# Fitting a nanobody to a winged helix domain

How can a binder grip a surface where charged and greasy side chains lie side by side? Covering nonpolar atoms is generally favorable, but a charge taken out of water needs a well-placed partner in return. This problem is posed by a site spanning helices, strands and loops on the ArnR1-like winged helix-turn-helix domain-containing protein of Nitrososphaera viennensis.

Target sequence: MFHSSDAMSSPETRIGYLARVMKVLIENDGITVTNLAMLSRTNHKRCNVLLARLEQRGFVKIRTKGKRRYVILTERGTTFARRVVEVSQLQFWLCA

Starting nanobody: QVQLVESGGGLVQAGGTLKLSCAASGSISGLHSMAWYRQAPGKQRELVASIFRGGLTVYADSVKGRFTISKDNAENTLYLRMNSLKPEDTAVYYCKAIDDSDDNFPIYWGQGTQVTVSS

Predicted structure:
Amino acid sequence: MFHSSDAMSSPETRIGYLARVMKVLIENDGITVTNLAMLSRTNHKRCNVLLARLEQRGFVKIRTKGKRRYVILTERGTTFARRVVEVSQLQFWLCA
Amino acid sequence: QVQLVESGGGLVQAGGTLKLSCAASGSISGLHSMAWYRQAPGKQRELVASIFRGGLTVYADSVKGRFTISKDNAENTLYLRMNSLKPEDTAVYYCKAIDDSDDNFPIYWGQGTQVTVSS
């Protein structure tokens, strides 16, 4: 028996999801993965997939202390994140 | 291991200028980043500005063009120059530092300094 969580998901663009996560990271550099997921209104699984891609591209560093994982933006990552958030904000104002 | 002490807050009239300082007990040149956050009564803490080791700066939209973050590595001090102050800038301002030389990413916070902008 399969549950299709994708059929129940709110429609959101990939840039919109990315922008939401990037905004939280800019505003809360050094945040735990748990708090990042919570403030970004996403789940651990989806959040970890994105974080792995960001880390692979050198946009974040992830460190483990005990049972908690912490995320900081690199300078490359911060430049990228600002541009993503800016594009998302412009689309909102133009299309609202 | 780094202690941060803010100063320079106070009461100022709208349109005025303040310069906040954050004195660090150790070297700031090697820190990953430093930042100013603020929290008004009944509101969540929000980022005001950040400065990264390589010099990249980030500003909240509400303060762009009015506030300037800078640091002096020789004096181990972070600054926030605030021009054209508005009543909505009233908040406690906190200094933050992240040290990425330690595997644990220690995050340091100051105790805060009150800024009050009257109409």

All structures and binding effects described here are computed, not measured. Numbering runs sequentially along each chain, without an antibody scheme. Changes are always in the binder, whose variable loops are CDR1, CDR2 and CDR3. Each candidate is built on the running best and compared with it.

## 1. T57Y + N104S

The backbone of CDR2's Thr57 hydrogen-bonds to the target's Arg82, while Asn104 in CDR3 has no lasting contact. What happens with tyrosine and serine in their places?

Result: The pair is predicted to diminish binding, so the starting design stays. Neither new residue holds the target. The binder's Ser33 and Phe52 gain contact with target Asp29, but Phe52 leaves target Glu75. CDR2 may have shifted, though neither change is tested alone.

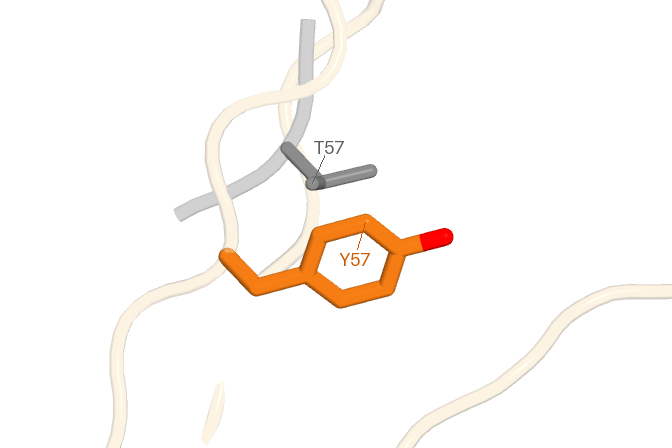
T57Y, with the old side chain gray and the new one orange; target residues, blue in these close-ups, are too distant to appear here. In every panel, a dashed line is a polar contact in that particular model; only those that persist from model to model count as bonds in the text.

## 2. V58E

Val58 in CDR2 rests against the target's helical Arg82. How does a negatively charged glutamate fare there?

Result: Glutamate is predicted to diminish binding and is dropped. It does form a salt bridge with Arg82, and it touches the target's Ile26 and Thr78. The cost of partly stripping water from the carboxylate may exceed what the bridge repays.

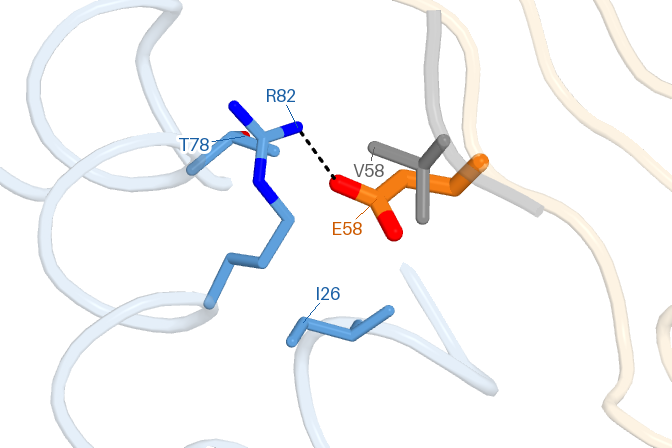
V58E with target Ile26, Thr78 and Arg82.

## 3. S33P + F52Y

Ser33 in CDR1 grazes the target's Asp29, and Phe52 in CDR2 lies against target Glu75 and Thr78. What follows from a proline and an added ring hydroxyl?

Result: Together they are predicted to diminish binding sharply, and both are discarded. No reliable bound arrangement emerges, so contacts offer no explanation. Proline restricts the backbone and removes an amide hydrogen, which could distort CDR1, but this pair cannot assign blame.

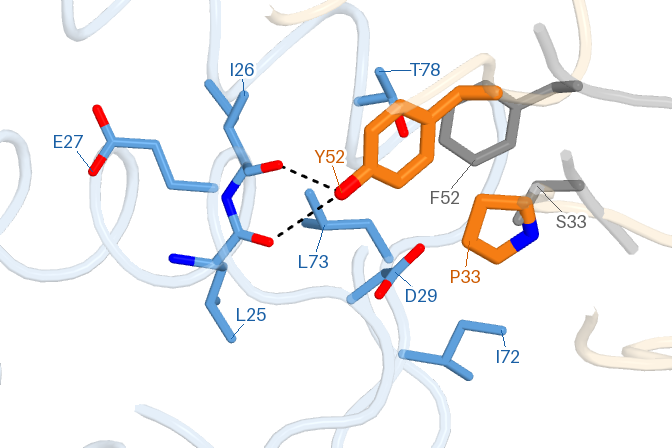
S33P + F52Y with target residues including Glu27, Asp29, Ile72 and Thr78.

## 4. D100E + S101T

In CDR3, Asp100 forms a salt bridge with Lys61 on a target strand, and Ser101 has no regular partner. What does an extra carbon in each side chain do?

Result: The pair is predicted to boost binding and becomes the running best. Glu100 lies along the target's Lys61 and forms salt bridges with both it and Arg63, while Thr101 stays free. Longer reach could explain the gain, but the two changes arrive together.

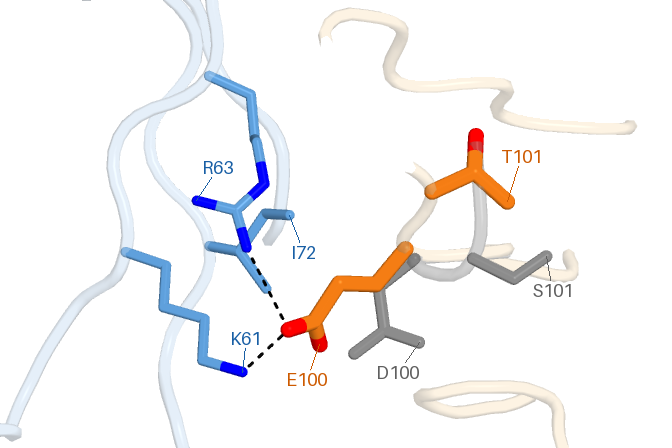
D100E + S101T with target Lys61, Arg63 and Ile72.

## 5. S29A + F52L

The binder's Ser29, in CDR1, makes no persistent contact, whereas Phe52 meets the target's Glu75 and Thr78. How do alanine and leucine compare?

Result: This candidate is predicted to diminish binding greatly and is set aside. Ala29 remains out of contact, Leu52 only brushes target Thr78, and the framework's Leu47 loses target Ile26. A shorter, branched side chain probably covers the helix poorly, although S29A may contribute.

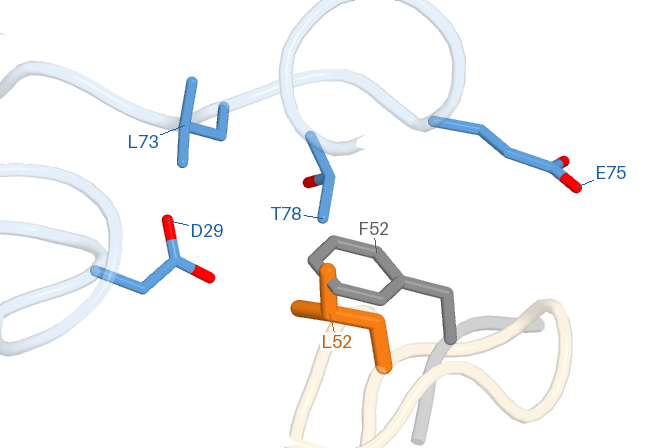
F52L with target Asp29, Leu73, Glu75 and Thr78.

## 6. F52M

Phe52 still presents its rigid ring to the target's Glu75 and Thr78. What if flexible methionine replaces it?

Result: Methionine is predicted to boost binding and joins Glu100 and Thr101 in the running best. It keeps both contacts and adds target Thr74, in the loop just before the helix. Its unbranched chain plausibly follows this surface more closely than phenylalanine does.

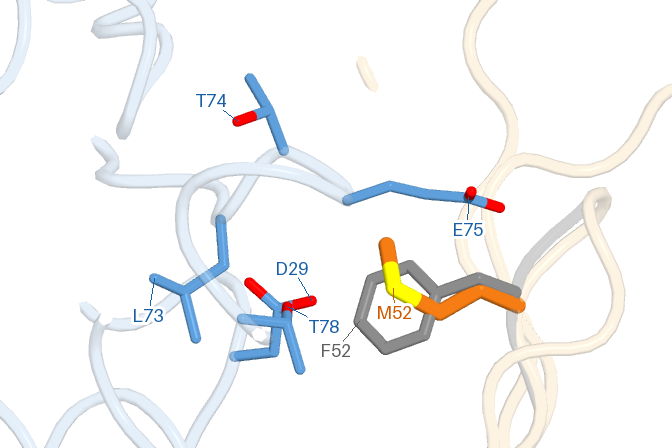
F52M with target Asp29, Leu73, Thr74, Glu75 and Thr78.

## 7. G30S + M52Y

The binder's Gly30, in CDR1, has no settled contact, and Met52 spans target Thr74, Glu75 and Thr78. What do serine and tyrosine bring?

Result: Predicted binding is essentially unchanged, and the running best stands. Ser30 finds no partner. Tyr52 gives up Thr74, keeps Glu75 and Thr78, and hydrogen-bonds to the target's Asp29 and Thr78, perhaps an even trade. Its acceptance here points to proline as the likelier problem in candidate 3.

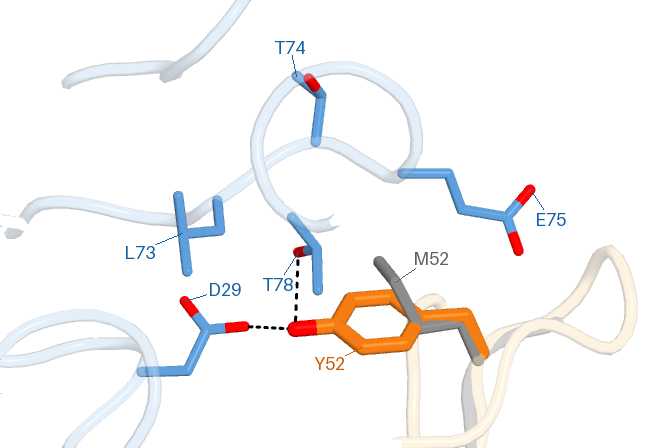
M52Y with target Asp29, Leu73, Thr74, Glu75 and Thr78.

## 8. F105W

Phe105 in CDR3 leans on Arg63 and Ile72 in the target's strands. What is the effect of tryptophan's larger ring?

Result: Binding is predicted to stay about level, so Phe105 remains. Trp105 contacts the target's Lys65 and Tyr70 instead, apparently exchanging one patch of strand for another of similar value.

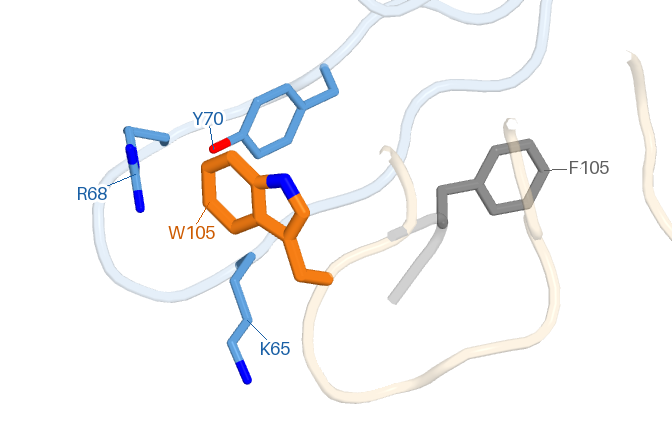
F105W with target Lys65, Arg68 and Tyr70, the old binder overlaid on the new pose.

## 9. I107V

Ile107 in CDR3 sits against Gly30 in a target loop. Does it matter if valine shortens it by one carbon?

Result: The change makes little predicted difference and is not kept. Val107 still reaches Gly30, suggesting that the extra carbon is dispensable. Elsewhere, the binder's Glu100 gains a backbone hydrogen bond to target Arg63, while Phe105 loses target Arg63 and Ile72.

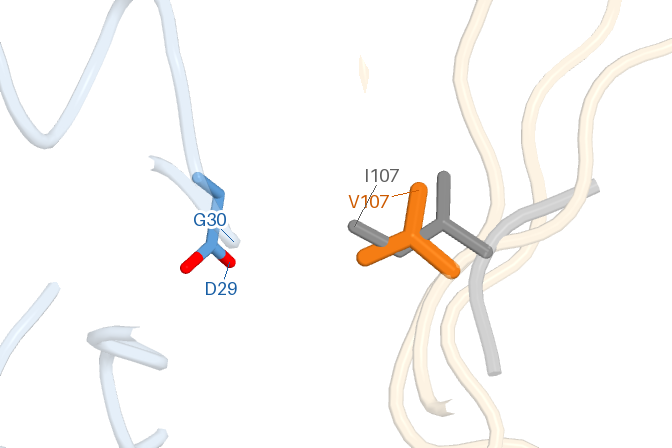
I107V with target Asp29 and Gly30.

## 10. D103E + N104D

In the running best, CDR3's Asp103 skims the target's Arg63 and Thr64, and Asn104 now touches and hydrogen-bonds to target Lys65. How does a more acidic loop fare?

Result: Predicted binding holds roughly steady, and neither change is adopted. Glu103 just grazes Lys65, and Asp104 touches it without the hydrogen bond. The binder's Phe105 again loses target Arg63 and Ile72. The added charge forms no salt bridge, which may be why it brings no benefit.

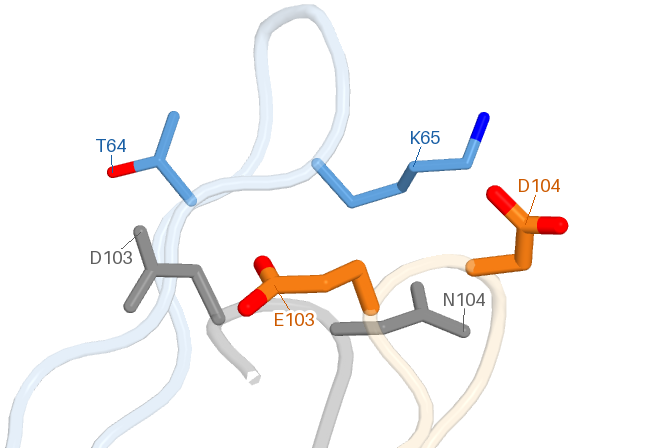
D103E + N104D with target Thr64 and Lys65, the old binder overlaid on the new pose.

## 11. I98K + D102W

Within CDR3, Ile98 rests on the target's Asp29, and Asp102 lightly touches target Arg63. What comes of offering lysine to the acid and tryptophan to the arginine?

Result: The combination is predicted to diminish binding severely and is dropped. The complex cannot be placed with confidence, leaving no contacts to interpret. Lysine might put a charge where nonpolar cover is needed, or tryptophan might disturb the loop.

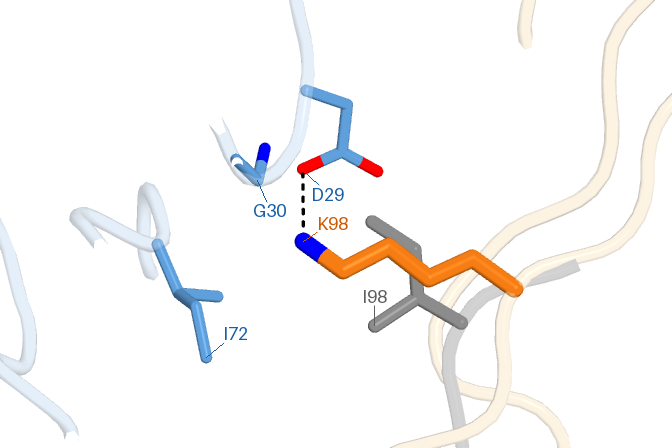
I98K with target Asp29, Gly30 and Ile72.

## 12. E100D

CDR3's Glu100 forms a salt bridge with the target's Lys61 in the running best. What happens when it reverts to aspartate while Thr101 stays?

Result: Binding is predicted to be much the same, and Glu100 is retained. Asp100 makes the same bridge, so either acid appears to serve in this background. The gain in candidate 4 therefore cannot safely be credited to glutamate's length alone.

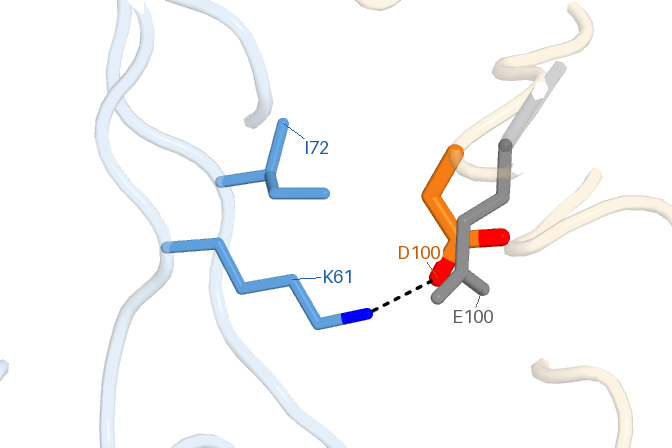
E100D with target Lys61 and Ile72.

## 13. M52L + N104D

The binder's Met52 covers target Thr74, Glu75 and Thr78, and its Asn104 hydrogen-bonds to target Lys65. How do leucine and aspartate perform together?

Result: They are predicted to diminish binding steeply, with no dependable pose, and the running best is unchanged. Asp104 is tolerated in candidate 10, whereas both candidates carrying Leu52 fare badly. Leucine's branched shape is thus the likelier cause, though it is never tested alone.

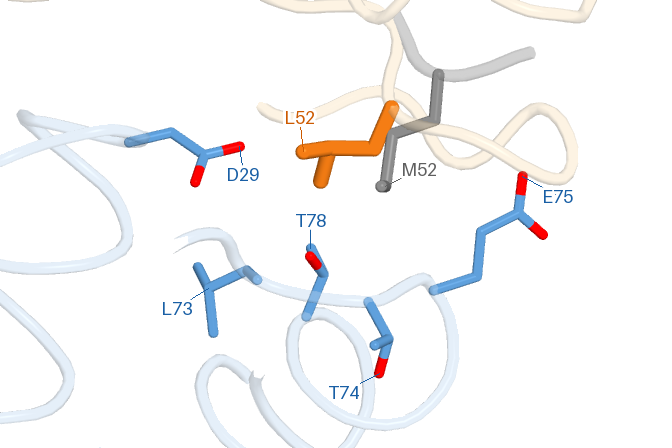
M52L with target Asp29, Leu73, Thr74, Glu75 and Thr78, the variant overlaid on the earlier design's pose.

## 14. N104Y

Asn104 in CDR3 both touches and hydrogen-bonds to the target's Lys65. What does an aromatic side chain do here?

Result: Tyrosine is predicted to boost binding and enters the running best. It gives up the hydrogen bond but stays against Lys65, whose long carbon chain can suit a ring. The binder's Asp102 gains a backbone hydrogen bond to target Arg63, and Phe105 adds target Ile62 and Val71. The benefit may come from seating the whole loop better on the strands.

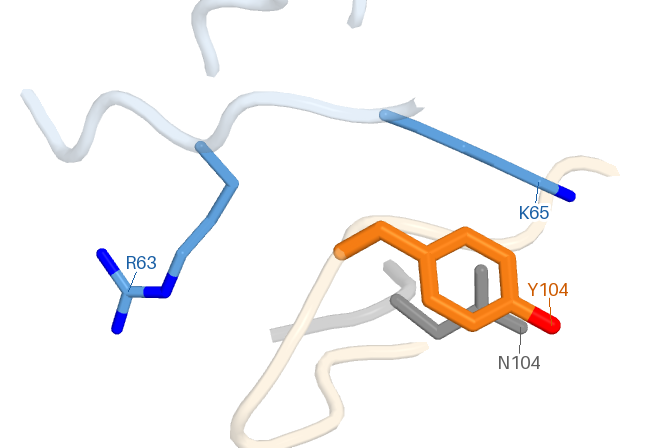
N104Y with target Arg63 and Lys65.

## 15. I98N + Y104R

CDR3's Ile98 contacts the target's Asp29, and Tyr104 lies against target Lys65. What is the effect of asparagine and arginine?

Result: This pair is predicted to diminish binding substantially and is not carried forward. Asn98 hydrogen-bonds to Asp29, but the binder's His32 loses its own bond to that residue. Arg104 only brushes target Arg63, and CDR2's Met52 and Leu56 lose target Thr74 and Glu75, respectively. Charge repulsion and lost nonpolar cover could both contribute.

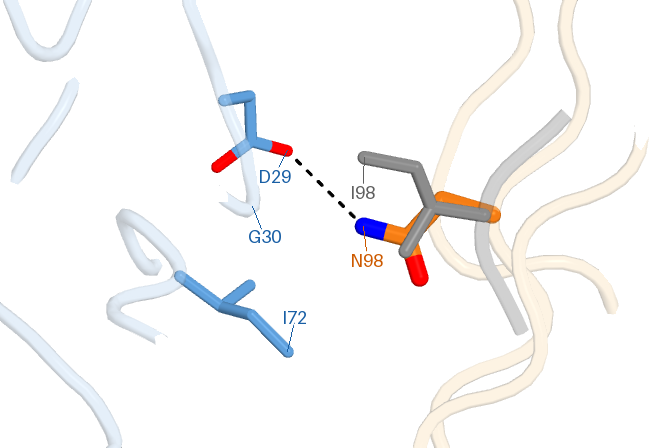
I98N with target Asp29, Gly30 and Ile72.

## 16. F105G

CDR3's Phe105 now spreads across the target's Lys61, Ile62, Arg63, Tyr70, Val71 and Ile72. How does the interface respond to glycine?

Result: Removing the ring is predicted to diminish binding, so Phe105 stays. Gly105 merely skims target Lys65. The binder's His32 and Asp102 lose their hydrogen bonds to target Asp29 and Arg63, and Tyr104 leaves Lys65. Binder Ile98 and Pro106 move onto target Ile72, with Pro106 also reaching Tyr70, but they seem unable to replace the ring.

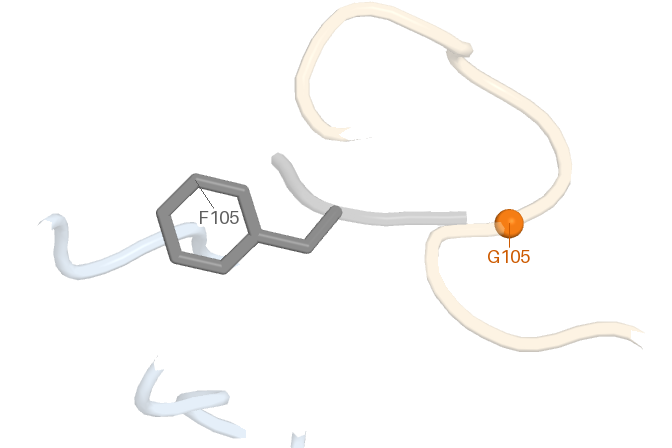
F105G, with the old binder overlaid on the new pose and no target residue near enough to draw.

## What this target wants

The overall best is candidate 14, carrying F52M + D100E + S101T + N104Y. It is predicted to bind far better than the starting nanobody, with a confidently modelled interface.

Final sequence: QVQLVESGGGLVQAGGTLKLSCAASGSISGLHSMAWYRQAPGKQRELVASIMRGGLTVYADSVKGRFTISKDNAENTLYLRMNSLKPEDTAVYYCKAIDETDDYFPIYWGQGTQVTVSS

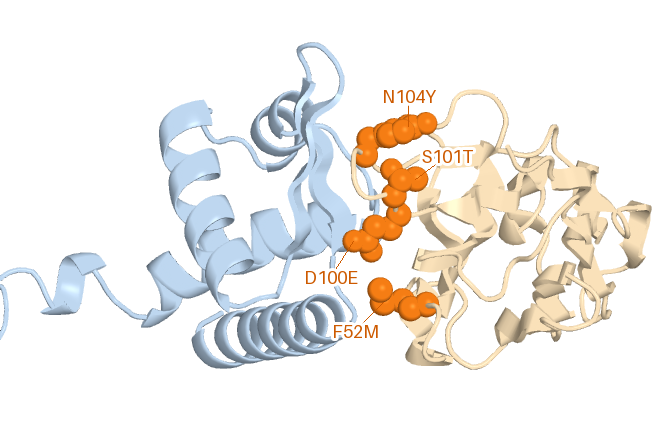
The final complex, with the target pale blue, the binder pale orange and side chains that differ from the start as orange spheres.

On the target's strands, the predictions favor an aromatic residue at binder position 105, tyrosine at 104 against target Lys65, and either acid at 100 facing target Lys61. Along the helix bearing Glu75 and Thr78, they favor methionine at binder position 52, with tyrosine a plausible alternative. At the target's Asp29 and Gly30 loop, they favor keeping Ile98 and either isoleucine or valine at 107.

The binder's His32, Tyr37, Gly54, Thr57 and Lys96 supply further hydrogen bonds, and Leu47 and Leu56 add nonpolar cover. Of these, only Thr57 is varied, so their individual importance is uncertain.

The predictions disfavor glutamate at binder position 58 and glycine at 105. Leu52, Pro33, Tyr57, Lys98, Asn98, Trp102 and Arg104 also warrant caution, although each appears only alongside another change. Across these candidates, a close fit is generally a better guide to predicted binding than an added charge.